# Substitutions in a minibinder against ThiS

The target is the archaeal thiamine biosynthesis protein ThiS.

Target sequence: MITVKLTPHKEIKKVEWEEGLTVKDILSESKWSSTSIQTFVNNVPTGEDKELKDGDELVLVPIVGGG

Starting binder sequence: SPASYLPSDKEIRRFLSKVLPKYRGAEFSAEVYRELKRATREALKEFGVERLSEKQAERIAKIALKITGYRILANLLLMILNEIIWEQEQ

Structure prediction before any mutation:
């Protein structure tokens, strides 16, 4: 399972992990795009091509200053 | 009783001077996250902010972006402030 936190709304989603799953795959399932969201995997800012490991935590943060 | 807040841009800039001086570059590691979170908690305590609001977190992050010009750093700070808000509600 991947834990996905959507800030500031305190929403937590669980997504099934599978080999090859990327941040981009999770973003495409949501209403958010990479141009409006900064993503963090295990508290490190990441790009959308990052492959996720089982148990990873993904945090979605709306980009400061709008957009 | 109400917590002390950061009501003005001047006070927010002073708060950020305590938080941001240890951050020096583009490498955003788990260590940078931990250091920034620790400095933020210490600064909130020093400035008497007992209950941080989402509106304050956004304002702080916007000013951090203005000061530094680094959107990723400002977004990391916003993530940390949001985590602190969540912890306050546990």
């Amino acid at each position: 399972m991947i834990t996905v936190k959507l800030t500031p709304h305190k929403e937590i989603k669980k997504v099934e992990w599978e080999e090859g799953l990327t941040v981009k795959d999770i973003l495409s399932e949501s209403k958010w795009s990479s141009t409006s969201i900064q993503t963090f995997v295990n508290n490190v800012p990441t790009g959308e091509d990052k492959e996720l490991k089982d148990g990873d935590e993904l945090v979605l943060v709306p980009i400061v200053g709008g957009g | 009783s109400p917590a002390s807040y950061l009501p003005s841009d001047k006070e927010i800039r002073r708060f950020l001077s305590k938080v941001l001086p240890k951050y020096r570059g583009a490498e955003f590691s788990a260590e940078v996250y931990r250091e920034l979170k620790r400095a933020t908690r210490e600064a909130l305590k020093e400035f008497g902010v007992e209950r941080l609001s989402e509106k304050q977190a956004e304002r702080i992050a916007k000013i951090a972006l203005k000061i530094t010009g680094y959107r990723i750093l400002a977004n990391l700070l916003l993530m940390i402030l949001n985590e602190i808000i969540w912890e306050q509600e546990q």

All structures and outcomes here come from computational predictions of the binding interface, not from measurements.

## Design 1: Y33K/A61D

Binder Y33, in helix 2, rests against target N43, and A61, in helix 3, against target V64. With both replaced by charged residues, the design is predicted to bind far more weakly and is discarded. No reliable complex emerges. Burying aspartate beside a valine is plausibly costly, though either substitution could be responsible.

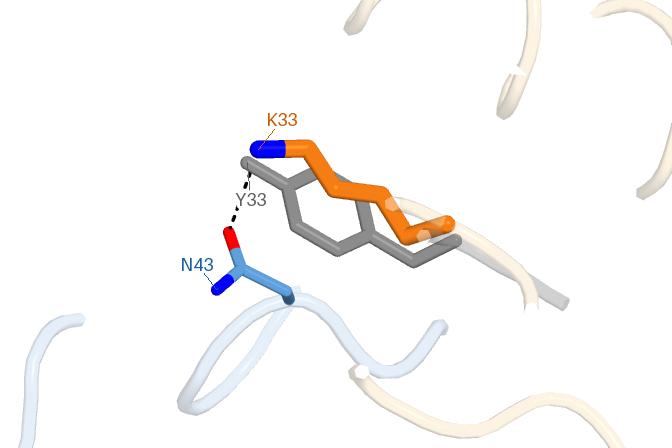
Y33K beside target N43, with the old side chain gray, the new one orange and the target blue. These views use one predicted model apiece and draw its polar contacts as dashes; the text goes by what most predictions agree on, which may be fewer bonds.

## Design 2: K62V/A74D

Binder K62, in helix 3, lies against target V64, which A74, in helix 4, only grazes. The modelled interaction gets much weaker, so the parent sequence stays. The binder cannot be placed with confidence, perhaps because a carboxylate again sits near a nonpolar side chain.

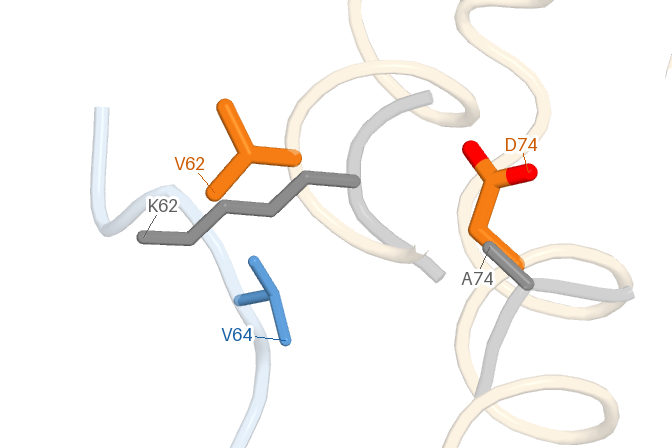
K62V and A74D around target V64.

## Design 3: L78F/E83L

In binder helix 4, L78 contacts target V61 and V64, while E83 brushes target N43. Predicted binding is essentially unchanged, and neither substitution is kept. F78 covers the same valines and L83 makes no lasting contact, suggesting that position 78 has room for a ring.

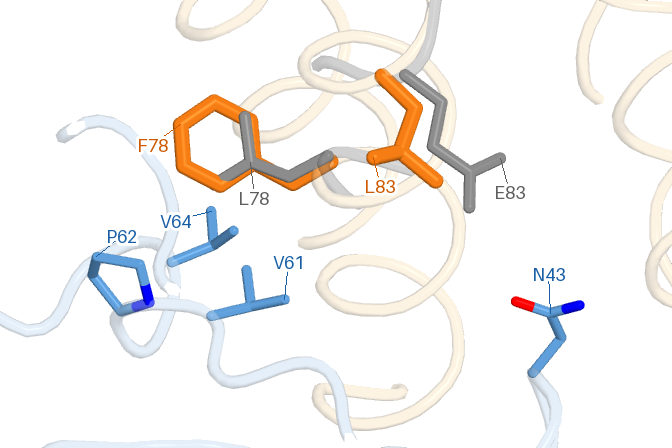
L78F and E83L with target N43, V61 and V64.

## Design 4: F28L/I72T

Binder F28, in a loop, and I72, in helix 4, both lean on target P45. The design outperforms the starting binder in silico and becomes the parent sequence. Both smaller residues still reach P45. Binder N75 gains a hydrogen bond to target Q38, while binder W86 leaves target K5. Less bulk around the proline may let helix 4 settle better.

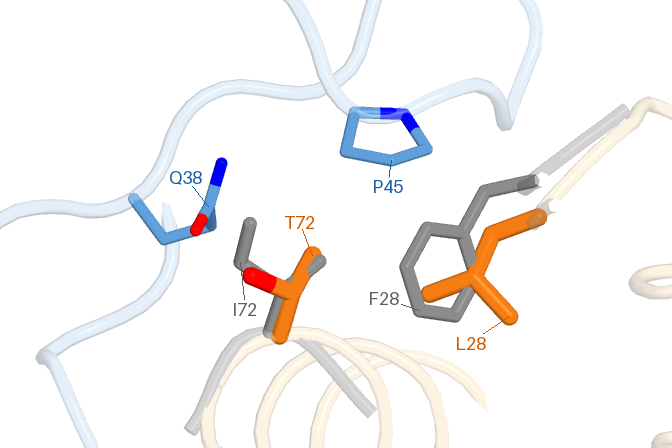
F28L and I72T with target Q38 and P45.

## Design 5: L28A/A61G

These substitutions trim binder L28, on target P45, and A61, on target V64. Predicted binding is far weaker, and the design is dropped. No dependable binding mode appears. Both positions lose nonpolar surface, and glycine may also loosen helix 3.

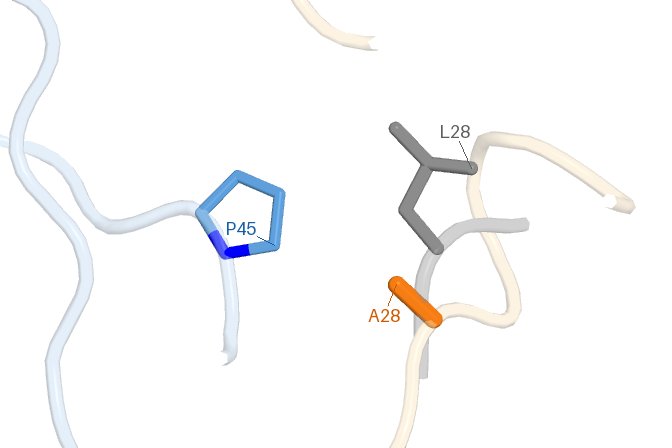
L28A beside target P45.

## Design 6: L65F/A74P

Binder L65, in helix 3, and A74 both touch target V64. The design underperforms by a wide margin in silico, leaving the parent sequence in place. Its position on the target is uncertain. Proline, lacking a backbone NH, probably disrupts helix 4, and phenylalanine may crowd the valine.

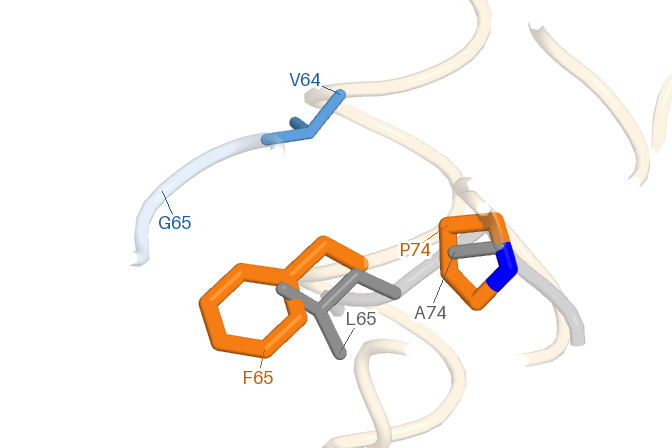
L65F and A74P near target V64 and G65.

## Design 7: N75S/L78Y

Binder N75 contacts target Q38, F40 and V64, hydrogen bonding to Q38 and the V64 backbone. Binder L78 covers target V61 and V64. The design is predicted to bind more tightly, and both substitutions carry forward.

Y78 keeps the valines and extends to target T7. S75 still touches target Q38 and F40 but gives up the hydrogen bonds. Binder E54 leaves target P8, and binder L65 and A74 leave target V64. Tyrosine's longer reach may outweigh these losses, although its effect is not isolated.

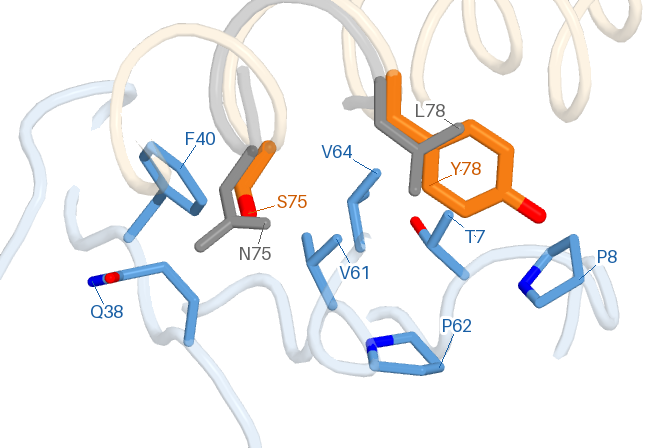
N75S and L78Y with target T7, Q38, F40, V61 and V64.

## Design 8: Y33H/N82D

Binder Y33 sits on target N43, and N82, in helix 4, on target T7 and P8. The modelled interaction gets weaker, so the parent sequence stands. H33 retains its partner, but D82 loses P8. Despite some new contacts elsewhere, binder Y78 also parts from target T7, and binder M79 from target N43. A neutral amide may suit this uncharged patch better than a carboxylate.

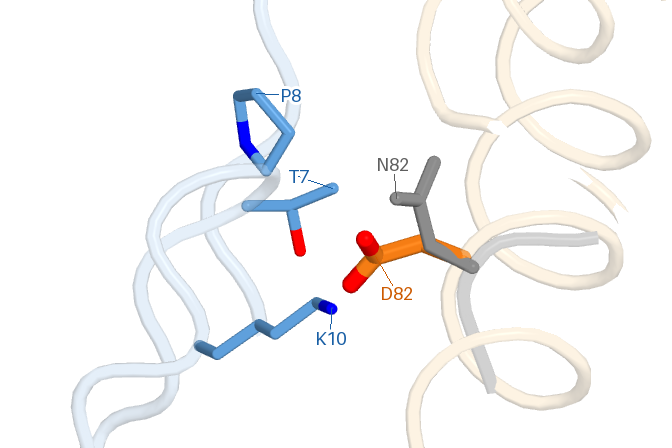
N82D near target T7, P8 and K10.

## Design 9: L28P/Y78D

Binder L28 meets target P45, while Y78 spans target T7, V61 and V64. This design is predicted to bind much more weakly and is set aside. P28 stays on P45, but D78 reaches only V61, and new contacts from binder W86 to target K5 and T7 do not compensate. A short, charged side chain probably covers the valines poorly.

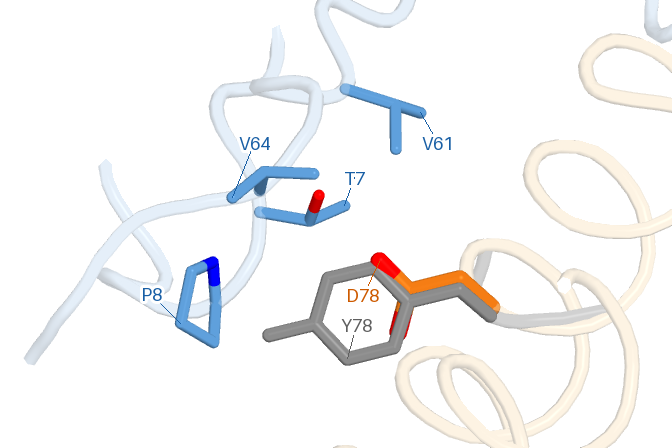
Y78D with target T7, V61 and V64.

## Design 10: Y78N/W86S

Binder Y78, across target T7, V61 and V64, is replaced along with W86, which lies against target K10 from farther along helix 4. The design underperforms in silico and is not kept. N78 holds only V61, and S86 scarcely reaches K10. Small polar residues seem unable to replace the broad surfaces of these rings.

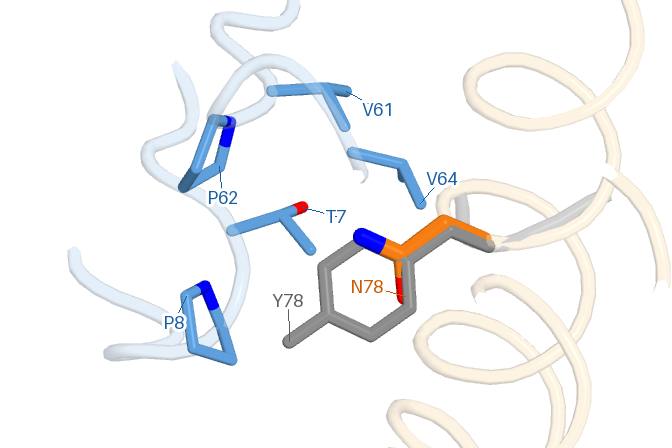
Y78N with target T7, V61 and V64.

## Design 11: L28I/Y33L

Binder L28, on target P45, becomes its β-branched isomer, and Y33, on target N43, becomes aliphatic. The modelled interaction gets far weaker, and the parent sequence is retained. Without a trustworthy complex, contacts cannot explain the result; side-chain shape may matter at either site.

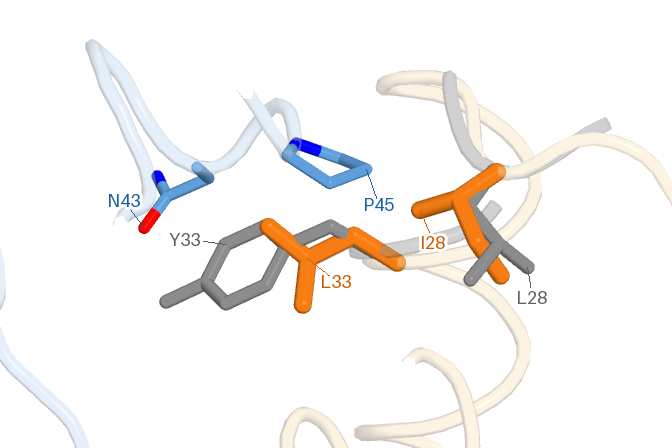
L28I and Y33L beside target N43 and P45.

## Design 12: Y33H/Y78H

Histidine replaces binder Y33, on target N43, and Y78, on target T7, V61 and V64. Predicted binding weakens sharply, so neither substitution stays. H33 keeps N43 and H78 keeps the valines, but T7 is uncovered and binder M79 slips off target N43. The smaller, more polar rings may fill these sites less well.

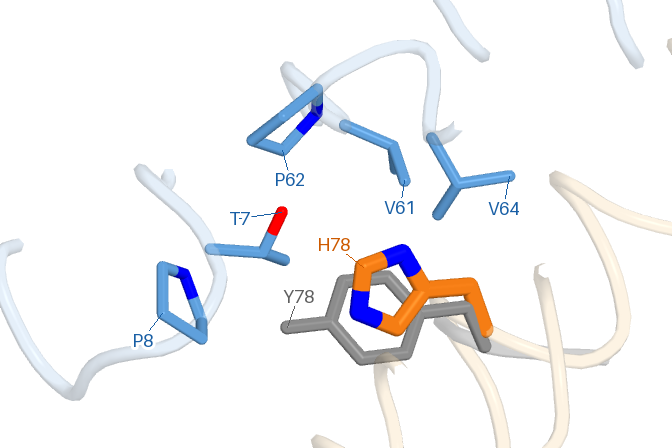
Y78H with target T7, V61 and V64.

## Design 13: R71Q/S75N

In binder helix 4, R71 rests on target I63, and S75, here reverting to asparagine, on target Q38 and F40. The modelled interaction gets stronger, making this the parent sequence.

Q71 and N75 keep those partners, and each hydrogen bonds to the backbone of target V64. Binder L65 and A74 also return to V64. Amides can both donate and accept hydrogen bonds, so the pair may hold this target loop where nonpolar residues can close around it.

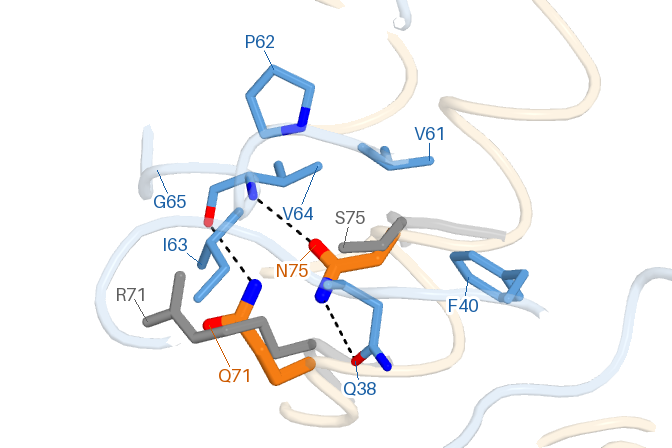
R71Q and S75N with target Q38, F40, I63 and V64.

## Design 14: Y33F/Q71Y

Binder Y33, on target N43, loses its hydroxyl, while Q71, on target I63 and the V64 backbone, becomes aromatic. The design underperforms heavily in silico and is discarded. F33 still meets N43, but Y71 only skims the target and lacks the backbone hydrogen bond. That loss is a plausible cause, and a new bond from binder T72 to target Q38 does not rescue the design.

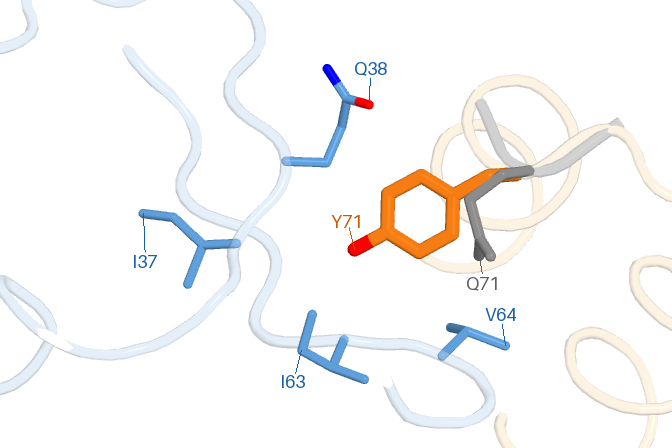
Q71Y near target Q38, I63 and V64.

## Design 15: N75S/L76A

Binder N75 contacts target Q38, F40 and the V64 backbone, and its neighbor L76 also lies on target F40. The design is predicted to bind far more weakly, so the parent sequence stays.

Both smaller residues still touch F40, and binder T72 bonds to target Q38, but S75 lacks the backbone hydrogen bond. Binder K62, A74 and M79 lose target G65, V64 and N43, respectively. Since N75S is part of the gain in design 7, the cost may come from thinner packing at 76, or from serine suiting these surroundings less well.

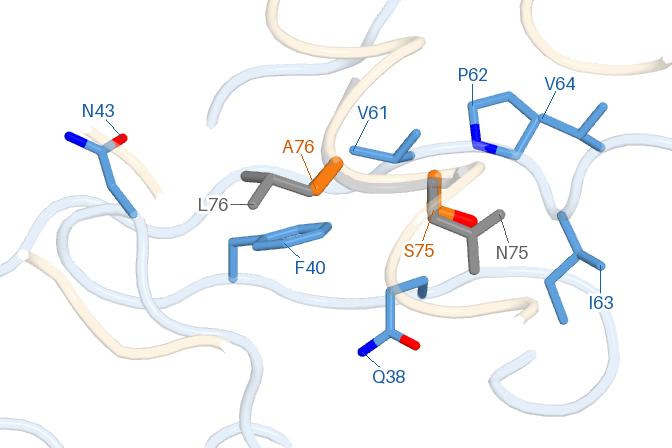
N75S and L76A with target Q38, F40, N43 and V64.

## Design 16: Y33A/Q71R

Binder Y33, on target N43, shrinks to alanine, and Q71, on target I63 and the V64 backbone, reverts to arginine. The modelled interaction gets much weaker, and the design is dropped. Both positions keep their contacts. Binder K37 gains a hydrogen bond to target N43, while binder K62 and A74 lose target G65 and V64, respectively. These shifts hardly explain so large a drop; the missing ring may contribute.

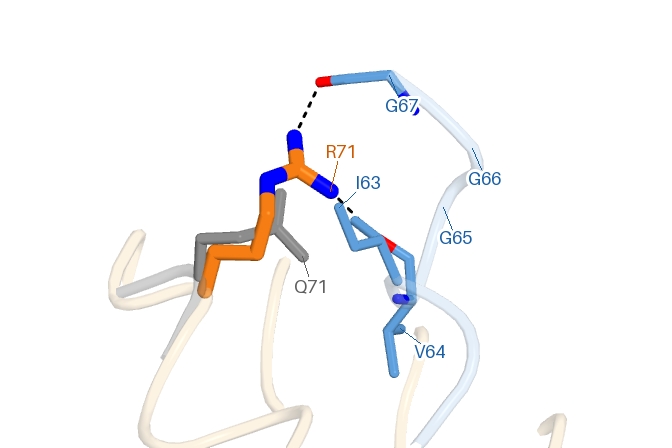
Q71R beside target I63, V64 and G65.

## What the predictions favor

Design 13 is the best overall and is predicted to bind far more tightly than the starting binder. It carries F28L/R71Q/I72T/L78Y, with N75 restored.

Final binder sequence: SPASYLPSDKEIRRFLSKVLPKYRGAELSAEVYRELKRATREALKEFGVERLSEKQAERIAKIALKITGYQTLANLLYMILNEIIWEQEQ

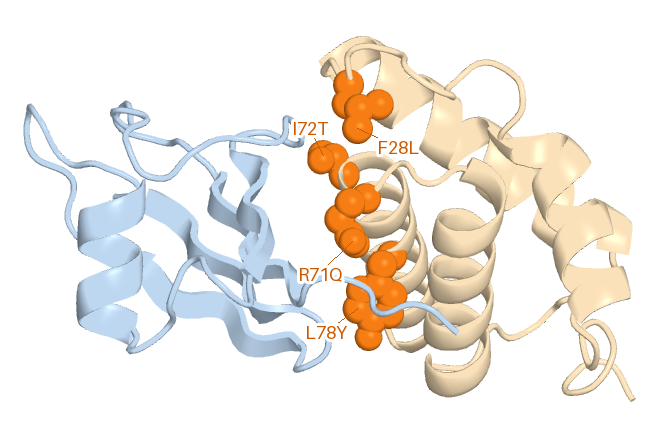
The final complex, with the target pale blue, the binder pale orange and side chains that differ from the start as orange spheres.

The predictions favor an interface carried by binder helix 4. Target V64 needs nonpolar surroundings, supplied by binder A61, L65, A74, Y78 and the K62 side chain, while the amides of binder Q71 and N75 bond to its backbone. Tyrosine at 78 also reaches target V61 and T7. Hydrophobic binder L76 and M79 cover target F40, with M79 extending to target N43, V59 and V61.

Toward the edges, the favored binder places moderately sized L28 and T72 on target P45, Y33 on target N43, and neutral N82 on target T7 and P8. Target K10 lies against binder W86 and forms a salt bridge with binder E89, a position never varied.

Because substitutions come in pairs, individual preferences remain inferences. Still, the predictions argue against aspartate near target V64, glycine or proline within the contacting helices, smaller polar residues at binder position 78, and trimming binder L76 or W86. They also favor keeping binder Y33, since every design that replaces it underperforms in silico.